Researcher: How does a nanobody grip a site where exposed hydrophobic side chains sit among charged groups and an open stretch of backbone? The target is an SCP2 domain-containing protein from Nocardiopsaceae.

The target sequence is: MSSIDTCLAGIEKVNQRILAQPDEKRRKYIRERSLSVEVPDLETVFDMRLTLDGLVDITHRPADRPAPRAQVRITVASEDLVALAEDRLDAAKAVFGRRVRIDASVGDLLRVRKLL

The starting nanobody is: EVQLVESGGGLVQPGGSLRLSCAASRFIYSPIFMYWVRQAPGKGLEWVSEIDSKGGTTKYPDSVKGRFTISRDNAKNTLYLQMNSLRPEDTAVYYCAAFAVSGYDEDGERLKAYRGQGTLVTVSS

A model of the two together, with the target as the first chain:
Amino acid sequence: MSSIDTCLAGIEKVNQRILAQPDEKRRKYIRERSLSVEVPDLETVFDMRLTLDGLVDITHRPADRPAPRAQVRITVASEDLVALAEDRLDAAKAVFGRRVRIDASVGDLLRVRKLL
Amino acid sequence: EVQLVESGGGLVQPGGSLRLSCAASRFIYSPIFMYWVRQAPGKGLEWVSEIDSKGGTTKYPDSVKGRFTISRDNAKNTLYLQMNSLRPEDTAVYYCAAFAVSGYDEDGERLKAYRGQGTLVTVSS
Repeated sequence: MSSIDTCLAGIEKVNQRILAQPDEKRRKYIRERSLSVEVPDLETVFDMRLTLDGLVDITHRPADRPAPRAQVRITVASEDLVALAEDRLDAAKAVFGRRVRIDASVGDLLRVRKLL
Repeated sequence: EVQLVESGGGLVQPGGSLRLSCAASRFIYSPIFMYWVRQAPGKGLEWVSEIDSKGGTTKYPDSVKGRFTISRDNAKNTLYLQMNSLRPEDTAVYYCAAFAVSGYDEDGERLKAYRGQGTLVTVSS
């Protein structure tokens, strides 16, 4: 079990990978999206927005607090979130091993694959 | 309901070949991406191949590149894995997996991940 602070550090590592992409690539493939990362073992949801400036407005709330439904919704345990962020866990392996659940549009999946 | 059903596994000697098939049924549209993944005894899942919706782009990890070939027949909704020059370390349960449209909302087509039940490949003398 990783802490909320460790998960936030992991999210920031992902943000840095997004920001490392060239401006042209980000403008081509990023669409503004609301995101939620539900972490059941912490009973916590991290809310944020994907923008041309990366992941912004990162907050967290208890999982039982209602919030508007995000456009991109991810469910992952705290240790798997950190492992994915630290590139110790392959994303396809995590999805097909049922360690991560992703609810997103087809268009968003295709754009993210080209961006990163 | 959506189904992915693998076949073609079996016992083969080192250096031999097998062709795996995966029948995809009851998808509204052909899957966006299809994959072969495998799980060796006592190991975690390993990705072994990916193919896009049109079959034009294929990807392989170094462990199987040059030996395995993924292909798909969208008219038959069937995915294939041709495995050549098989080695004992290729022994695993092989799973067919896919990302495909599962529904629609205000953001467009929604996707879901699917995985079959697997087919066993044993490479042994």

Modeller: It has to cover the nonpolar surface while finding partners for the polar groups it shields from water. Every structure and binding change here is a computed prediction, with nothing measured. Each mutant is compared with its parent, the best design up to that point.

Researcher: Take F33Y/R110I. Binder F33, in CDR1, touches target L110 and R113. Binder R110, in CDR3, forms a salt bridge with target D103, hydrogen-bonds to the backbone of Q71 and D103, and lies against A104 and S105, near the like-charged R73.

Modeller: This mutant is predicted to bind far worse. The model cannot place it reliably, so there are no new contacts to read, and the two substitutions cannot be judged separately.

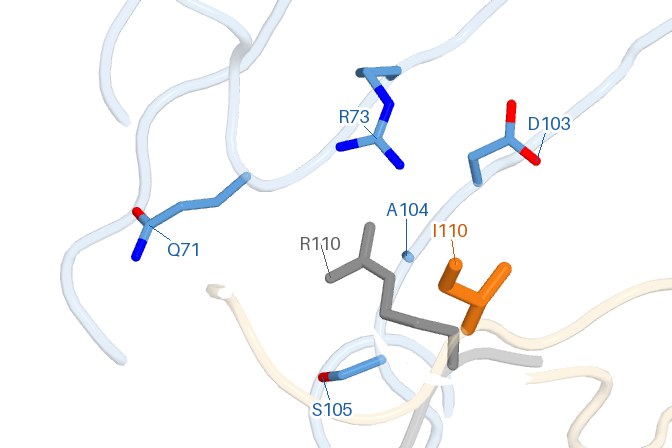
Binder R110I, old side chain gray and new orange, with target Q71, R73, D103, A104 and S105 in blue. Throughout, dashed lines are the polar contacts of just the one model drawn; the discussion ignores those that don't recur across predictions.

Researcher: What about R110Q alone, putting a neutral polar group where arginine meets target D103 and Q71?

Modeller: That is a large predicted loss, again without a dependable structure. Glutamine is shorter and uncharged, so it cannot form the salt bridge and probably cannot span the same backbone groups. The starting design remains the parent.

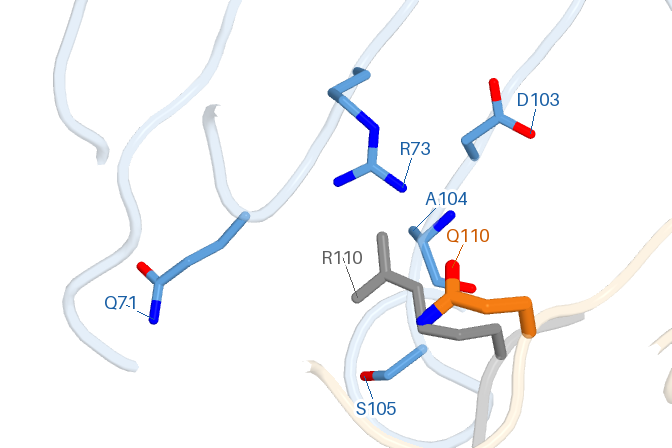
Binder R110Q beside target Q71, R73, D103, A104 and S105.

Researcher: And D107N/L111I, both in CDR3? Binder D107 touches target Q71, while binder L111 makes a backbone-to-backbone hydrogen bond with target A104 and rests against V106 and L109.

Modeller: The modelled interaction gets stronger, and this mutant becomes the parent. Binder I111 keeps leucine's contacts, and N107 adds a hydrogen bond to target Q71. In the framework, binder L45 gains contact with target F96, and binder R115 a backbone hydrogen bond with target R98. Isoleucine's branching may suit an extended backbone, but this pair does not show which substitution is responsible.

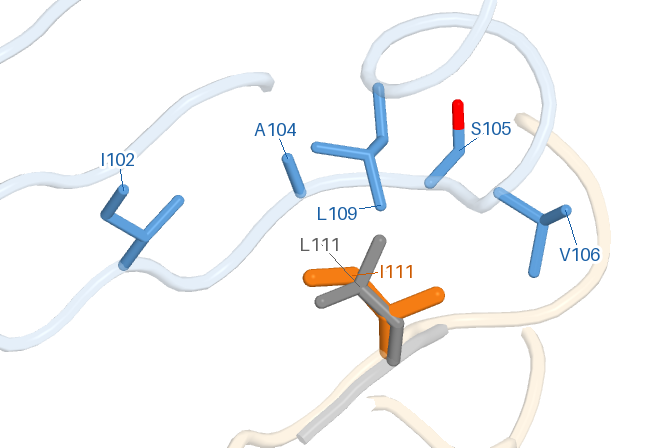
Binder L111I with target I102, A104, S105, V106 and L109.

Researcher: On that parent, how does R110I/I111V fare? It changes the arginine paired with target D103 and the isoleucine lying against target V106 and L109.

Modeller: It is much less likely to bind, by the model, and is set aside. No trustworthy binding mode emerges. Losing arginine's polar contacts could be enough to explain that, given R110Q, so valine's own effect stays unknown.

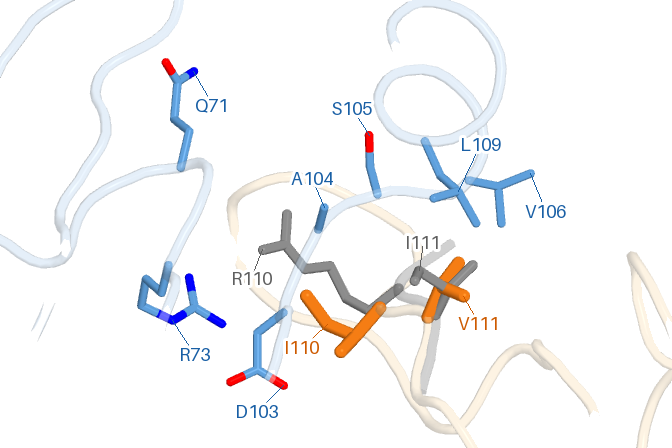
Binder R110I/I111V with target residues including Q71, D103, A104, V106 and L109.

Researcher: R110Y puts a large side chain with a hydroxyl in place of the arginine that bonds to target D103 and Q71. What happens?

Modeller: The modelled interaction gets far weaker, so arginine stays. Binder Y110 touches only target A104, and binder L45 loses contact with target K93. The salt bridge and hydrogen bonds are gone, suggesting that this position needs arginine's charge and hydrogen-bond donors more than bulk.

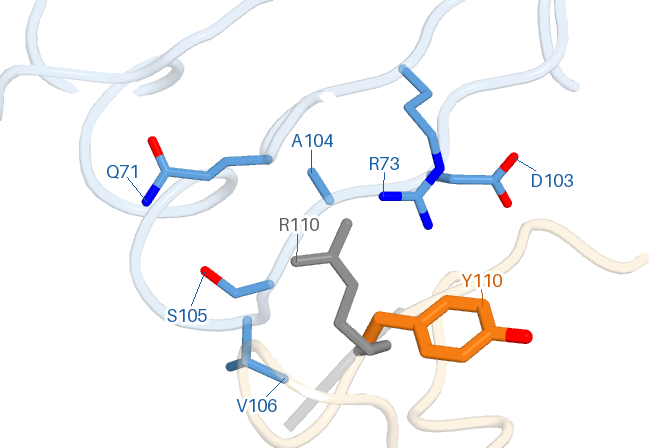
Binder R110Y with target Q71, R73, D103, A104, S105 and V106.

Researcher: In CDR2, binder E50 forms a salt bridge with target R113. What does E50Q do?

Modeller: It is computed to be strongly unfavorable and is dropped. The model finds no convincing arrangement for the complex. Since glutamine has nearly the same size and shape as glutamate, the missing negative charge is the likely cause.

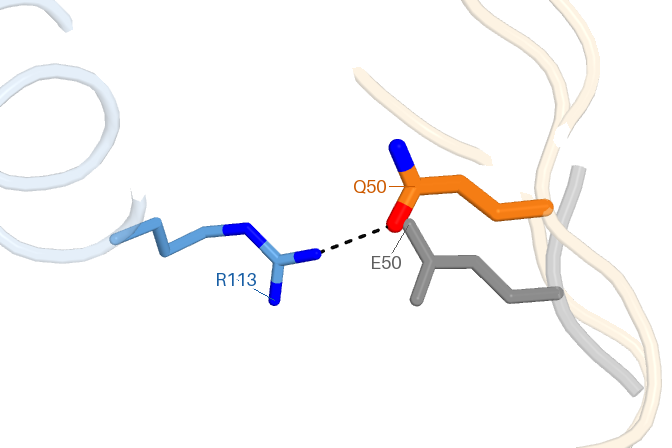
Binder E50Q with target R113.

Researcher: What of G55D, also in CDR2? That glycine has no consistent contact with the target.

Modeller: Predicted binding is about the same, and the parent is kept. The aspartate finds no lasting partner on the target either, which may be why it makes little difference in this background.

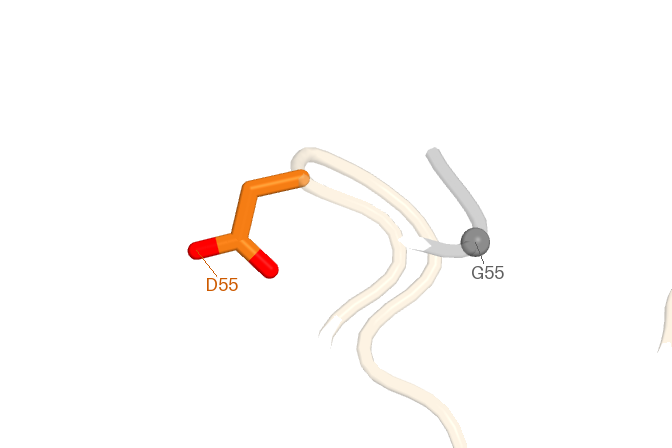
Binder G55D, with the old binder laid onto the new pose and no target residue close enough to draw.

Researcher: And S30R, in CDR1, where the serine also lacks a regular target contact?

Modeller: There is no appreciable predicted change, so serine stays. The arginine does not engage the target, and length and charge presumably offer little without a partner. Binder L45 loses contact with target K93, at no evident cost.

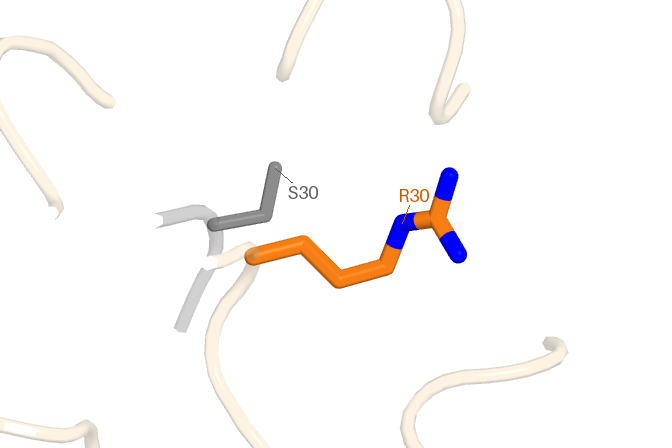
Binder S30R, with no target residue near enough to show.

Researcher: Consider F33I/Y35P in CDR1. In this parent, binder F33 touches target L109, L110 and R113, and binder Y35 lies against target F96.

Modeller: The pair brings a large predicted loss and is discarded. Its placement is too uncertain to assign contacts. Two aromatic rings disappear, and proline may distort the binder's strand because it restricts the backbone and lacks an amide hydrogen. Either substitution, or both, could be responsible.

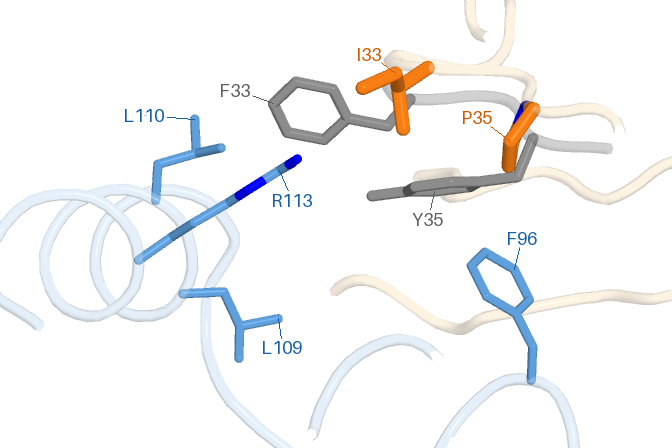
Binder F33I/Y35P with target F96, L109, L110 and R113.

Researcher: Binder F99, in CDR3, touches the target's helical residues V95, F96 and L109. How does F99V compare?

Modeller: It is predicted to bind better and becomes the parent. Binder V99 touches only target F96. Binder L45 also loses target K93, and binder R115 loses its backbone hydrogen bond with target R98. Those losses do not explain the gain. Perhaps the ring crowds this spot, and a smaller hydrophobic group lets the surfaces settle together.

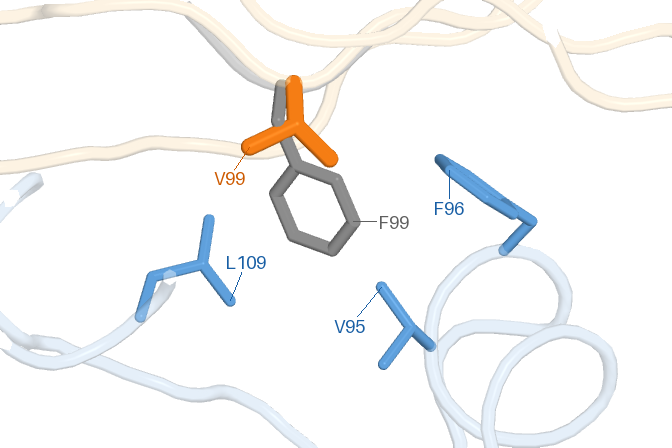
Binder F99V with target V95, F96 and L109.

Researcher: What about F33Y/I111V? Binder F33 contacts target L109, L110 and R113, while binder I111 bonds to the backbone of target A104 and touches V106 and L109.

Modeller: The modelled interaction gets much weaker, and neither substitution is kept. Binder Y33 retains target L110 and R113 but loses L109, while binder V111 keeps isoleucine's partners. An added hydroxyl may sit poorly among leucines, or valine may fill its space less completely. Neither substitution is isolated here.

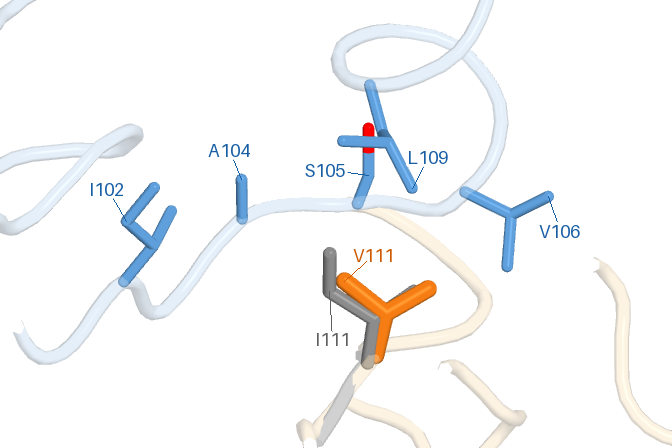
Binder I111V with target I102, A104, S105, V106 and L109.

Researcher: N107D restores the starting residue in CDR3. In the current parent, binder N107 touches target Q71 without a hydrogen bond. What follows?

Modeller: A predicted gain, making this the new parent. Binder D107 both touches and hydrogen-bonds to target Q71. Asparagine makes such a bond in an earlier structure, so the bond alone is an uncertain explanation, though a negative charge may suit this arginine-bearing surface. The result also suggests that L111I drives the gain of D107N/L111I, although the backgrounds differ.

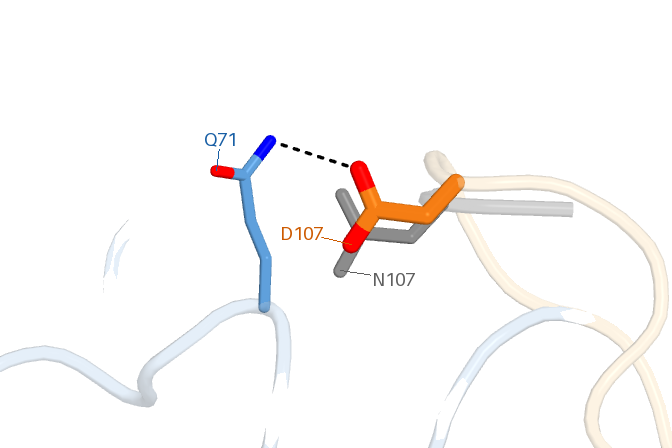
Binder N107D with target Q71.

Researcher: How does G55D fare on this parent, where the glycine still has no regular target partner?

Modeller: Here it is predicted to bind far worse, so glycine stays. Binder D55 still makes no lasting target contact, while elsewhere binder D105 gains a salt bridge with target R69. The contacts do not explain the loss. A substitution that is neutral in one parent need not be neutral in another.

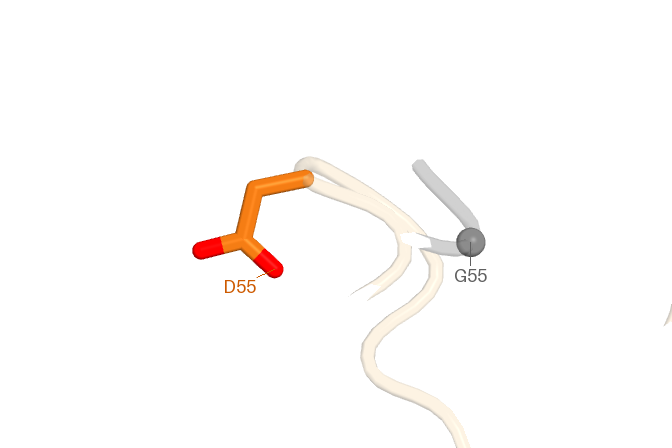
Binder G55D, with the old binder overlaid on the new pose and no target residue within drawing range.

Researcher: Binder V101, in CDR3, only grazes target V106. What does V101K do?

Modeller: It is computed to be highly unfavorable and is not carried forward. The lysine makes fuller contact with target V106, binder D105 gains a salt bridge with target R73, and binder R110 adds close contact with target D103. These additions do not account for the result. One possibility is the cost of stripping water from a charge beside a hydrophobic residue.

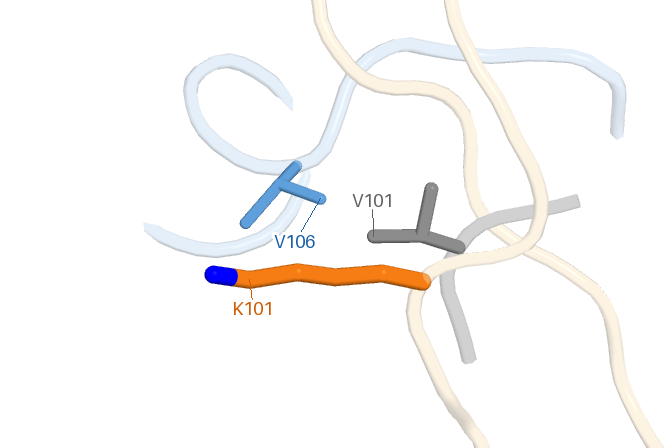
Binder V101K with target V106.

Researcher: And E109F? Binder E109, in CDR3, makes a backbone-to-backbone hydrogen bond with target V106.

Modeller: The modelled interaction is essentially unchanged, and the parent stands. Binder F109 keeps that bond, and binder D105 and E106 gain salt bridges with target R69. The position probably tolerates such different side chains because its contact runs through the backbone.

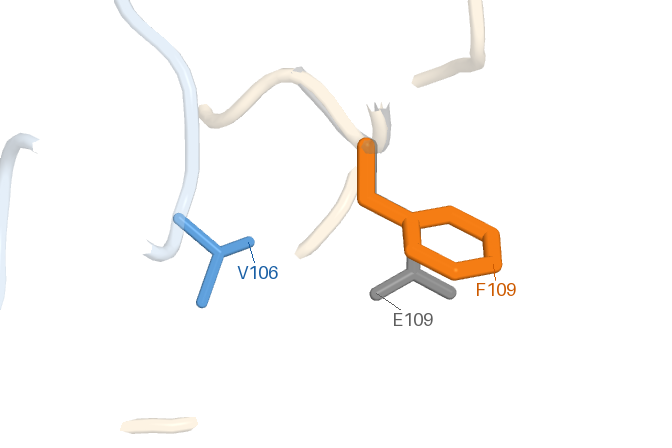
Binder E109F with target V106.

Researcher: What about Y35I, replacing the CDR1 ring that rests against target F96?

Modeller: By the model, that mutant is far less likely to bind, and tyrosine is retained. No reliable complex is predicted. Isoleucine is hydrophobic too, so tyrosine's reach, flat ring or hydroxyl probably matters, which also fits the loss with F33I/Y35P.

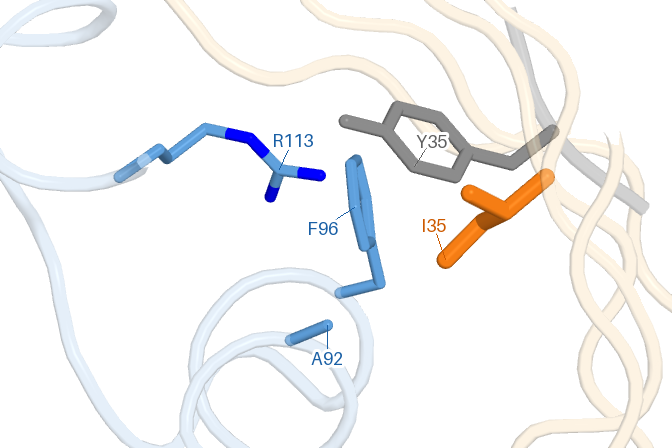
Binder Y35I with target A92, F96 and R113.

Researcher: Which design ranks highest overall?

Modeller: The one that differs from the start by F99V/L111I. It is predicted to bind far better than the start, with moderate confidence in the modelled interface.

Its sequence is: EVQLVESGGGLVQPGGSLRLSCAASRFIYSPIFMYWVRQAPGKGLEWVSEIDSKGGTTKYPDSVKGRFTISRDNAKNTLYLQMNSLRPEDTAVYYCAAVAVSGYDEDGERIKAYRGQGTLVTVSS

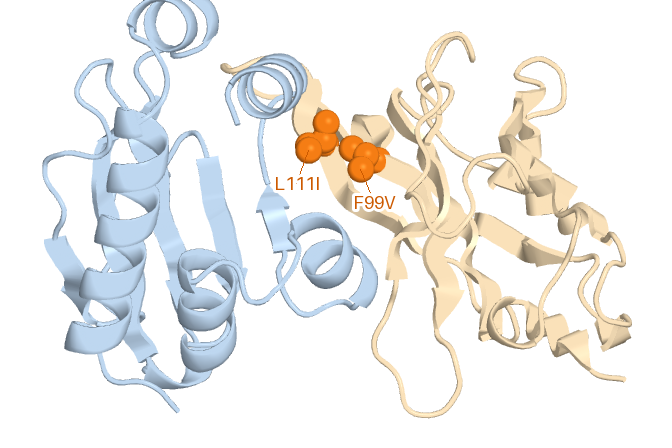
The whole final complex, target pale blue and binder pale orange, with the side chains changed by F99V/L111I as orange spheres.

Researcher: So what does this target want from a binder?

Modeller: The predictions favor matched charges around a closely fitted hydrophobic surface. Binder R110 should face target D103 and the nearby backbone, and binder E50 should face target R113. Around target F96, they favor tyrosine at binder position 35 and compact valine at 99, alongside binder L45, A97 and A113. Binder F33 covers target L109, L110 and R113, and binder I111 lies against target V106 and L109, though the evidence for both comes from paired substitutions. The backbone of binder positions 109 and 111 pairs with target V106 and A104, with some side-chain freedom at binder 109. Aspartate is preferred at binder 107, beside target Q71.

The predictions argue against neutralizing either salt bridge, removing the ring at binder 35, putting lysine at binder 101, or assuming that binder G55 is free to change because it lacks contacts. They appear to favor the right size and charge at each position over simply adding contacts.